Side-Chain Swaps in a Minibinder for a DUF190 Domain Protein

The target is a DUF190 domain-containing protein from Nocardioides sp.

Target sequence: MSLATGPAARLTIILHADAYWHHHSLSDEILHRALEAGLAGASRFHGIEGFGRSGRLHTDIDPDTMSSLPAEVVIVDPSPERLREFLSQLDEILDHGIAIIDTVEVAIVSRPAPPVTPGPRSTRSETK

Starting binder sequence: SEGMNIYVFVGAPNLEDPKEYLIRVIDLDSGRTLTKYVPAPIPREELLAIARRLYEEFKEALQ

This is the structural model for those sequences.
Amino acid sequence: MSLATGPAARLTIILHADAYWHHHSLSDEILHRALEAGLAGASRFHGIEGFGRSGRLHTDIDPDTMSSLPAEVVIVDPSPERLREFLSQLDEILDHGIAIIDTVEVAIVSRPAPPVTPGPRSTRSETK
Amino acid sequence: SEGMNIYVFVGAPNLEDPKEYLIRVIDLDSGRTLTKYVPAPIPREELLAIARRLYEEFKEALQ
């Protein structure tokens, strides 16, 4: 057993939950591309609220704005350069959103969990 | 929202039966972030009140 060492980075992407690319959600596409690029890990959070530059909170209680709820994708990799390159490659599909890269210190007690792939287990990324 | 460029995200990895909620507060100018986990269950209005309080505290710390 060995610990991961060296600098590590975190890319946090906040986007609209209903953003699409071709036939599936944009957050699904980003997760798939992160897996294909061999980045160390990725996860997604489903938003119930978000507040930003517009000064408005987005909630799931307004049917006319339900499609504007946020989602967050978090990607971690030992190389901040790989994350910057990955983000640049998303430029053509990520029209609107927030992307933050910051540095983190990683201590791994076991190997990273496998990336999320489309599967039958849960409702996948579809929660009510 | 005048004068500060801050984003607040409240969510969970699974909304069907969450064990906890994530609140992330981000200063969009510097990239500084604050993250807090709040145990579930919790009434929605109480969760959002926590998020607003964190926003105010974060905003004060930036000044």

All structures here are computed rather than measured, and each swap's effect is inferred from how a model rates the predicted interface.

The first design is Y7F/L28M/R44N. On the binder's first strand, Tyr7 lies against target Ile14, Gly50, Phe51, Gly52 and Ile98, and the loop residue Leu28 also meets that isoleucine. Binder Arg44, on the helix, hydrogen-bonds to the target's Ile48 backbone and forms a salt bridge with its Glu49. Predicted affinity falls sharply, and no reliable pose emerges. Asparagine is short and uncharged, so it cannot keep the salt bridge, but the lost hydroxyl or the more flexible methionine may also matter.

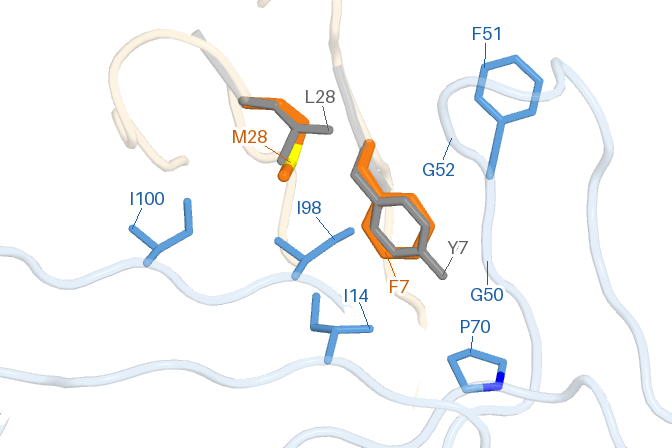
Y7F and L28M, laid onto the earlier design's pose near target Ile14, Phe51 and Ile98, with old side chains gray, new ones orange and target residues blue. Dashes in these pictures mark polar contacts in a single prediction; the description keeps to bonds found in a majority of the models.

E2I/P13E alters the binder's loops. Glu2 has no lasting target contact, while Pro13 rests on target Phe45. This design outperforms the starting one in silico and becomes the incumbent. Ile2 stays clear of the target and Glu13 still rests on Phe45, so the contacts do not explain the gain.

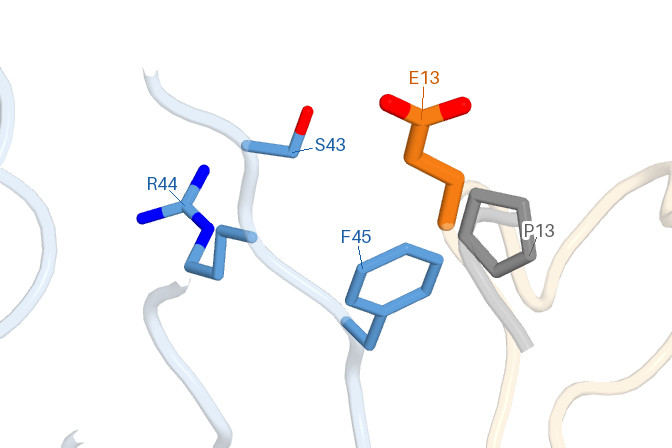
P13E beside target Ser43, Arg44 and Phe45.

In L28Y/L47V, binder Leu28 starts against target Ile98 and Ile100, and the helix residue Leu47 just grazes target Ile48. The calculation strongly disfavors the pair and cannot place the binder with confidence. Tyrosine may be too bulky for the isoleucine patch, or valine, a poorer helix former, may unsettle the helix.

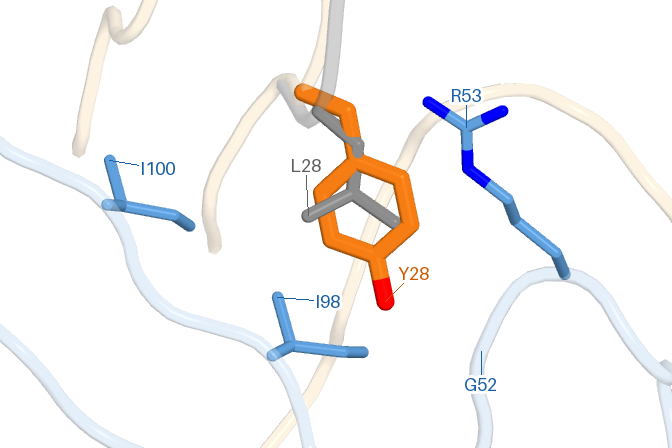
L28Y near target Arg53, Ile98 and Ile100.

The single swap I26K replaces an isoleucine on the binder's second strand that sits against target Ile100. It is predicted to impair binding severely, leaving no trustworthy pose. Lysine probably brings a charge onto a nonpolar surface, and it lacks the branched shape that suits a strand.

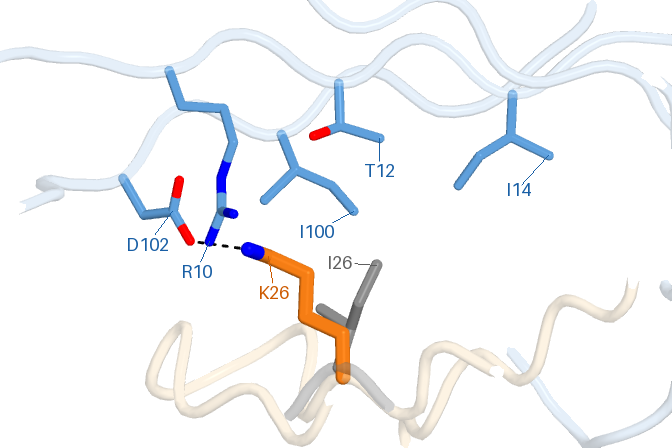
I26K with target Arg10, Ile14, Ile100 and Asp102.

Y7W/V8S/G31W touches the binder's first and third strands. Tyr7 occupies its site among target Ile14, Phe51 and Ile98. Binder Val8 pairs its backbone with Phe51 and also leans on that residue, while binder Gly31 brushes target Ile100 and Asp102. The design underperforms by a wide margin in silico, and its placement is uncertain. Either tryptophan could crowd the interface, and serine offers less nonpolar surface and less support for a strand than valine.

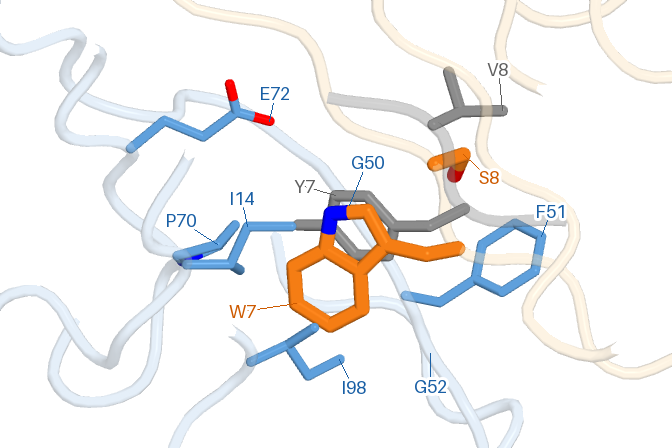
Y7W and V8S near target Ile14, Gly50, Phe51 and Ile98.

L48P changes a leucine in the binder's helix that lies against target Glu49. Predicted affinity falls. Pro48 makes no sustained contact with the target, and because proline has no amide hydrogen to donate, it probably distorts the helix as well.

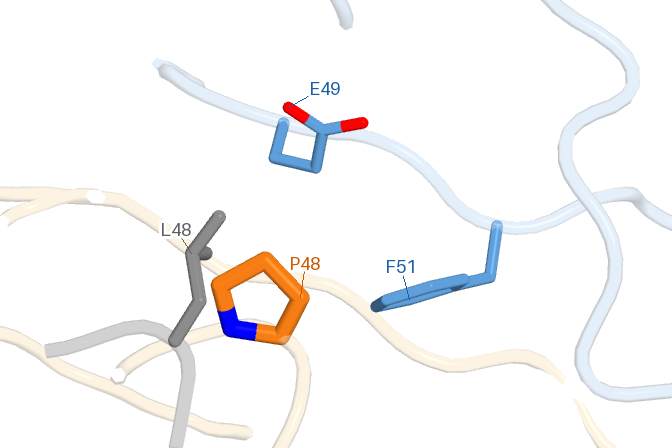
L48P beside target Glu49 and Phe51.

Next comes L15I/R24Y/T35V. The binder's loop residue Leu15 contacts target His46 and Ile48. On the binder's second strand, Arg24 forms a salt bridge with target Glu72 despite the like charge of target Arg10 nearby, and binder Thr35 skims that same arginine. The combination is heavily disfavored by the calculation, which finds no convincing pose. Losing the salt bridge is a plausible cause, though the other swaps cannot be cleared.

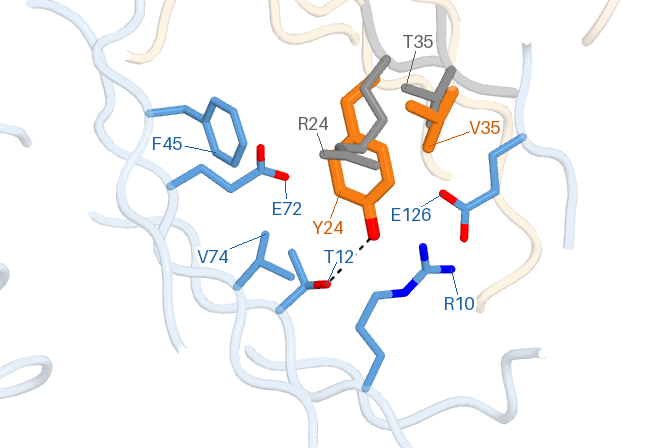
R24Y and T35V near target Arg10, Phe45 and Glu72.

F9R/Y21H/T35V again includes binder Thr35, at the fringe of target Arg10. On the binder's first strand, Phe9 nestles among target Phe45, Gly47, Pro70, Ala71 and Glu72, and on its second, Tyr21 covers target Ile48. Predicted affinity drops steeply, with no dependable model of the complex. Arginine may be unable to fill a site shaped for a flat nonpolar ring, even with a glutamate close by, and histidine would cover less of the isoleucine.

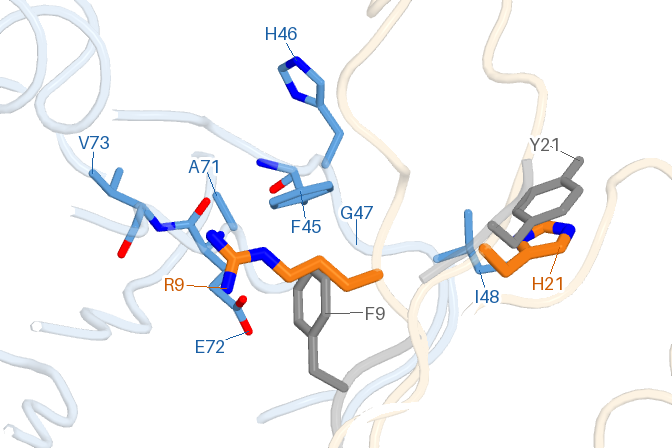
F9R and Y21H, laid onto the earlier design's pose near target Phe45, Gly47, Ile48 and Glu72.

G31Q/R44L replaces binder Gly31, which hardly reaches target Ile100 and Asp102, and binder Arg44, which bonds to the target's Ile48 backbone and Glu49 side chain. The design underperforms the incumbent in silico. Gln31 now lies against Ile100, but Leu44 only grazes Ile48, with neither hydrogen bond nor salt bridge. Those polar links seem worth more than the added packing, a reading consistent with the earlier design containing R44N.

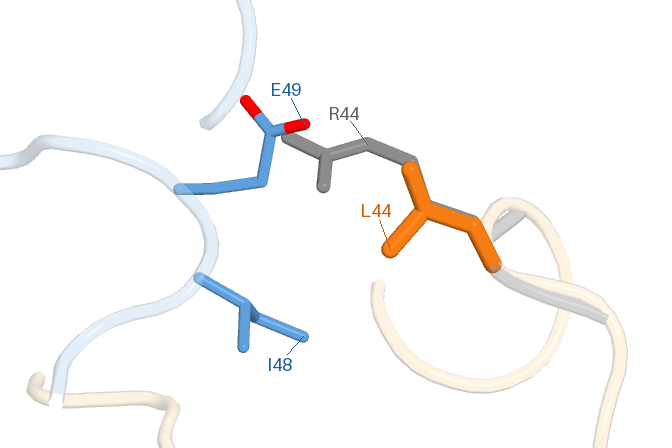
R44L beside target Ile48 and Glu49, with the old binder laid onto the new pose.

L22R acts on the binder's second strand, where Leu22 meets target Phe45. This swap alone is predicted to impair binding greatly, and the pose becomes unreliable. Arginine can stack on aromatic rings, but this spot appears to need a compact nonpolar side chain.

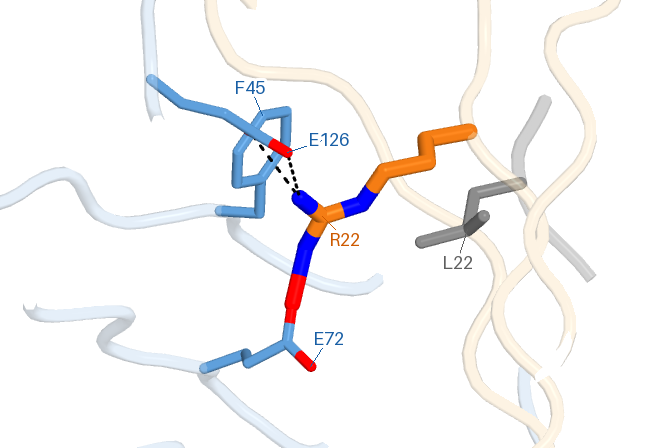
L22R near target Phe45 and Glu72.

Y7L/L15S removes the binder's Tyr7 ring from among target Ile14, Phe51 and Ile98, and its Leu15 from target His46 and Ile48. The calculation disfavors it strongly and settles on no firm pose. Both replacements are smaller and probably leave gaps. Phenylalanine, tryptophan and leucine at position 7 have each accompanied a large predicted loss, which suggests a specific fit for tyrosine, although none is tested alone.

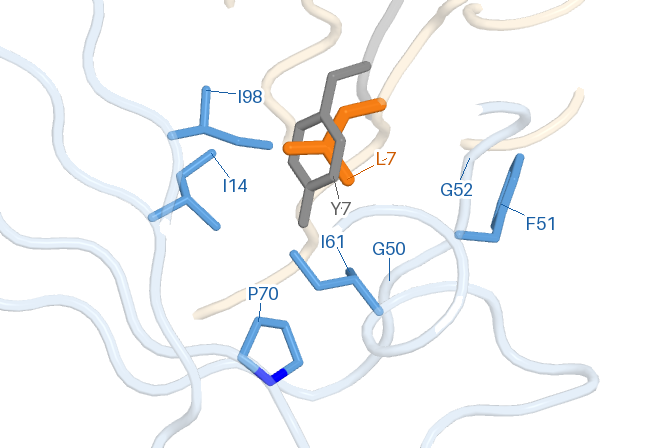
Y7L among target Ile14, Phe51, Pro70 and Ile98.

In E13N/L47W/L48H, binder Glu13 begins on target Phe45, binder Leu47 at the edge of target Ile48, and binder Leu48 against target Glu49. Predicted affinity plunges, and no credible pose remains. Position 13 has accepted both proline and glutamate, so suspicion falls more on the rings introduced into the helix, but the effects cannot be separated.

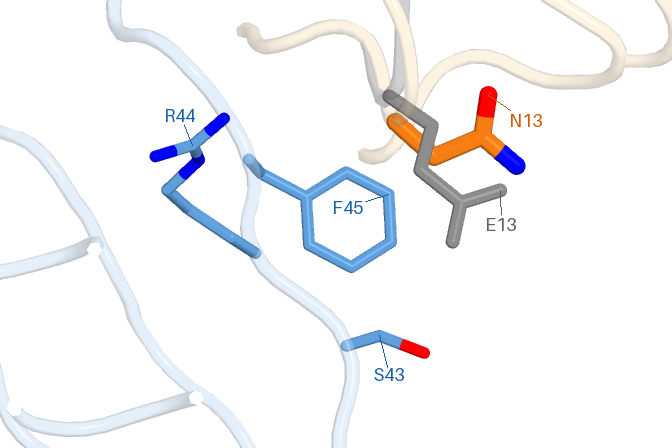
E13N beside target Ser43, Arg44 and Phe45.

G11T/A12T/K19W involves the end of the binder's first strand and the following loop. Gly11 lightly touches target His46, Gly47 and Ile48, and Ala12 makes a backbone hydrogen bond with that histidine. Binder Lys19 has no regular target contact. The design falls far short of the incumbent in silico and cannot be positioned reliably. Branched threonines may not fit where the backbones approach so closely, though the tryptophan could also disturb the loop.

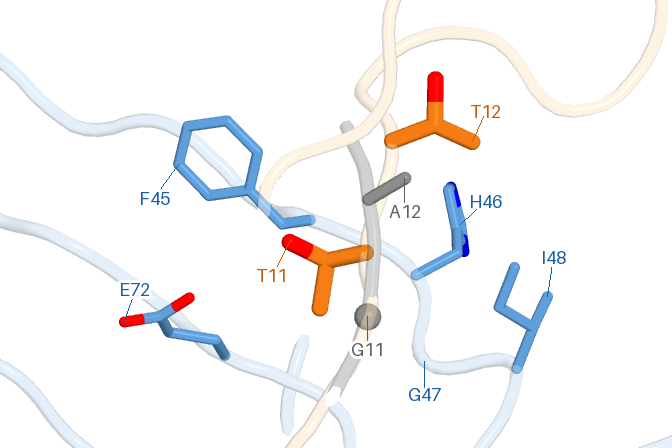
G11T and A12T along target Phe45, His46, Gly47 and Ile48.

Y55R changes a tyrosine in the binder's helix that makes no consistent contact with the target. The swap is predicted to improve binding, and this design becomes the incumbent. Arg55 now reaches target Phe51. Its long, flexible side chain probably accounts for the new contact, perhaps helped by the attraction between a positive charge and an aromatic ring.

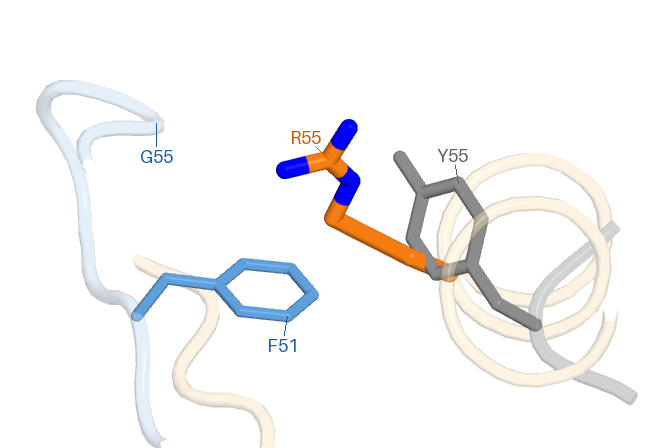
Y55R near target Phe51 and Gly55.

D17N/K19D/L34A alters Asp17 and Lys19 in a binder loop and Leu34 on its third strand, none in steady contact with the target. Predicted affinity rises, and all three swaps are carried forward. The new residues also stay off the target, but binder Ile26 now reaches target Ile14, and binder Thr33 hydrogen-bonds to target Asp102. A small shift in how the binder's sheet sits may be responsible, although no one swap can be credited.

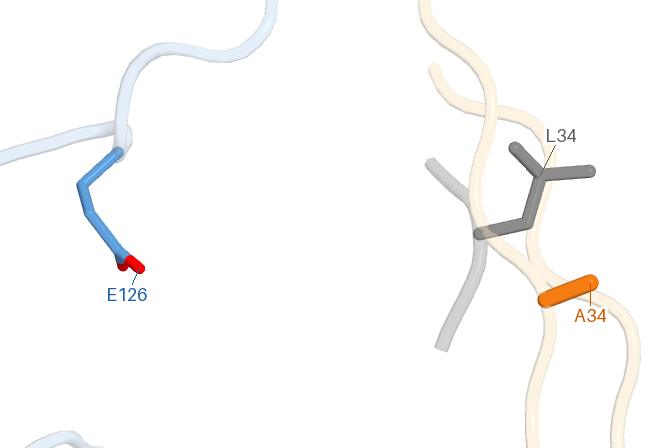
L34A with target Glu126.

D19K/L22Y/R55E restores lysine in place of binder Asp19, which is away from the target, and replaces binder Leu22 on target Phe45 and binder Arg55 on target Phe51. The calculation disfavors this design by a large margin and yields no secure pose. Tyrosine, like arginine before it, may be too large for position 22, while glutamate reverses the charge beside Phe51.

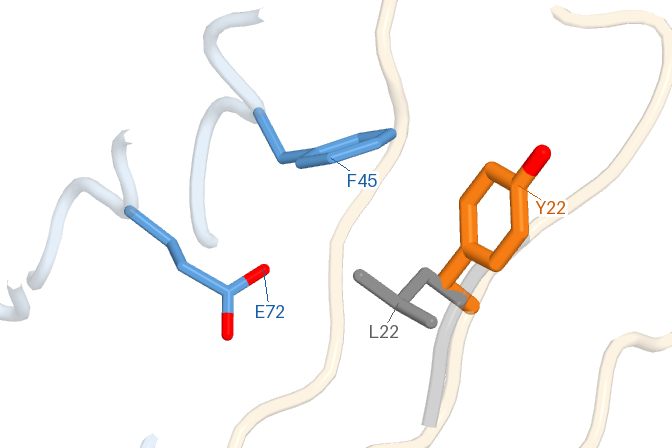
L22Y near target Phe45 and Glu72.

The best design overall therefore carries E2I/P13E/D17N/K19D/L34A/Y55R. It far outperforms the starting binder in silico, and its interface is predicted with confidence.

Final binder sequence: SIGMNIYVFVGAENLENPDEYLIRVIDLDSGRTATKYVPAPIPREELLAIARRLREEFKEALQ

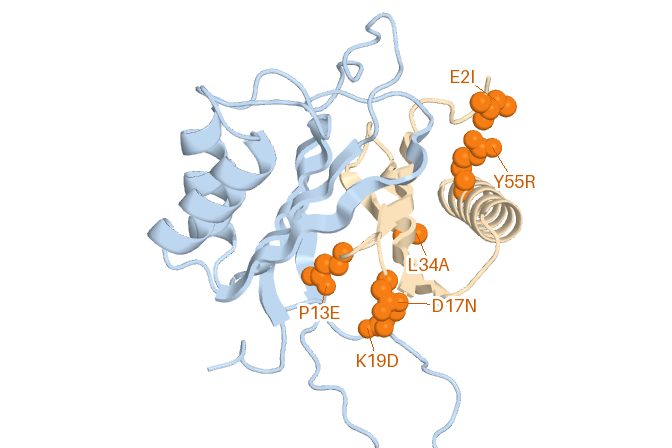
The final complex, with the target pale blue, the binder pale orange and side chains that differ from the start shown as orange spheres.

For this target, the predictions favor a binder strand whose backbone, at Val8, Val10 and Ala12, pairs with the target strand running from His46 to Phe51. Along that binder strand they favor Tyr7 against target Ile14, Phe51 and Ile98, Phe9 between target Phe45 and Pro70, and small residues at 11 and 12. Around it belong moderately sized nonpolar side chains: binder Leu22 on target Phe45, binder Ile26 and Leu28 on the target's Ile14, Ile98 and Ile100 patch, and binder Leu15 on target Ile48, which binder Tyr21 also covers.

Polar groups are favored where they have partners, with binder Arg24 facing target Glu72, binder Arg44 facing target Glu49 and the Ile48 backbone, and binder Thr33 reaching target Arg10 and Asp102. Binder Arg52 and Arg55 lie against target Phe51. The clearest things to avoid, each shown by a lone swap, are a positive charge at binder position 22 or 26 and proline at 48. Resizing the other packed residues or removing the salt bridges also looks costly, though that evidence comes from combined swaps. The predicted gains come from the margins of the interface and beyond, with its core left intact.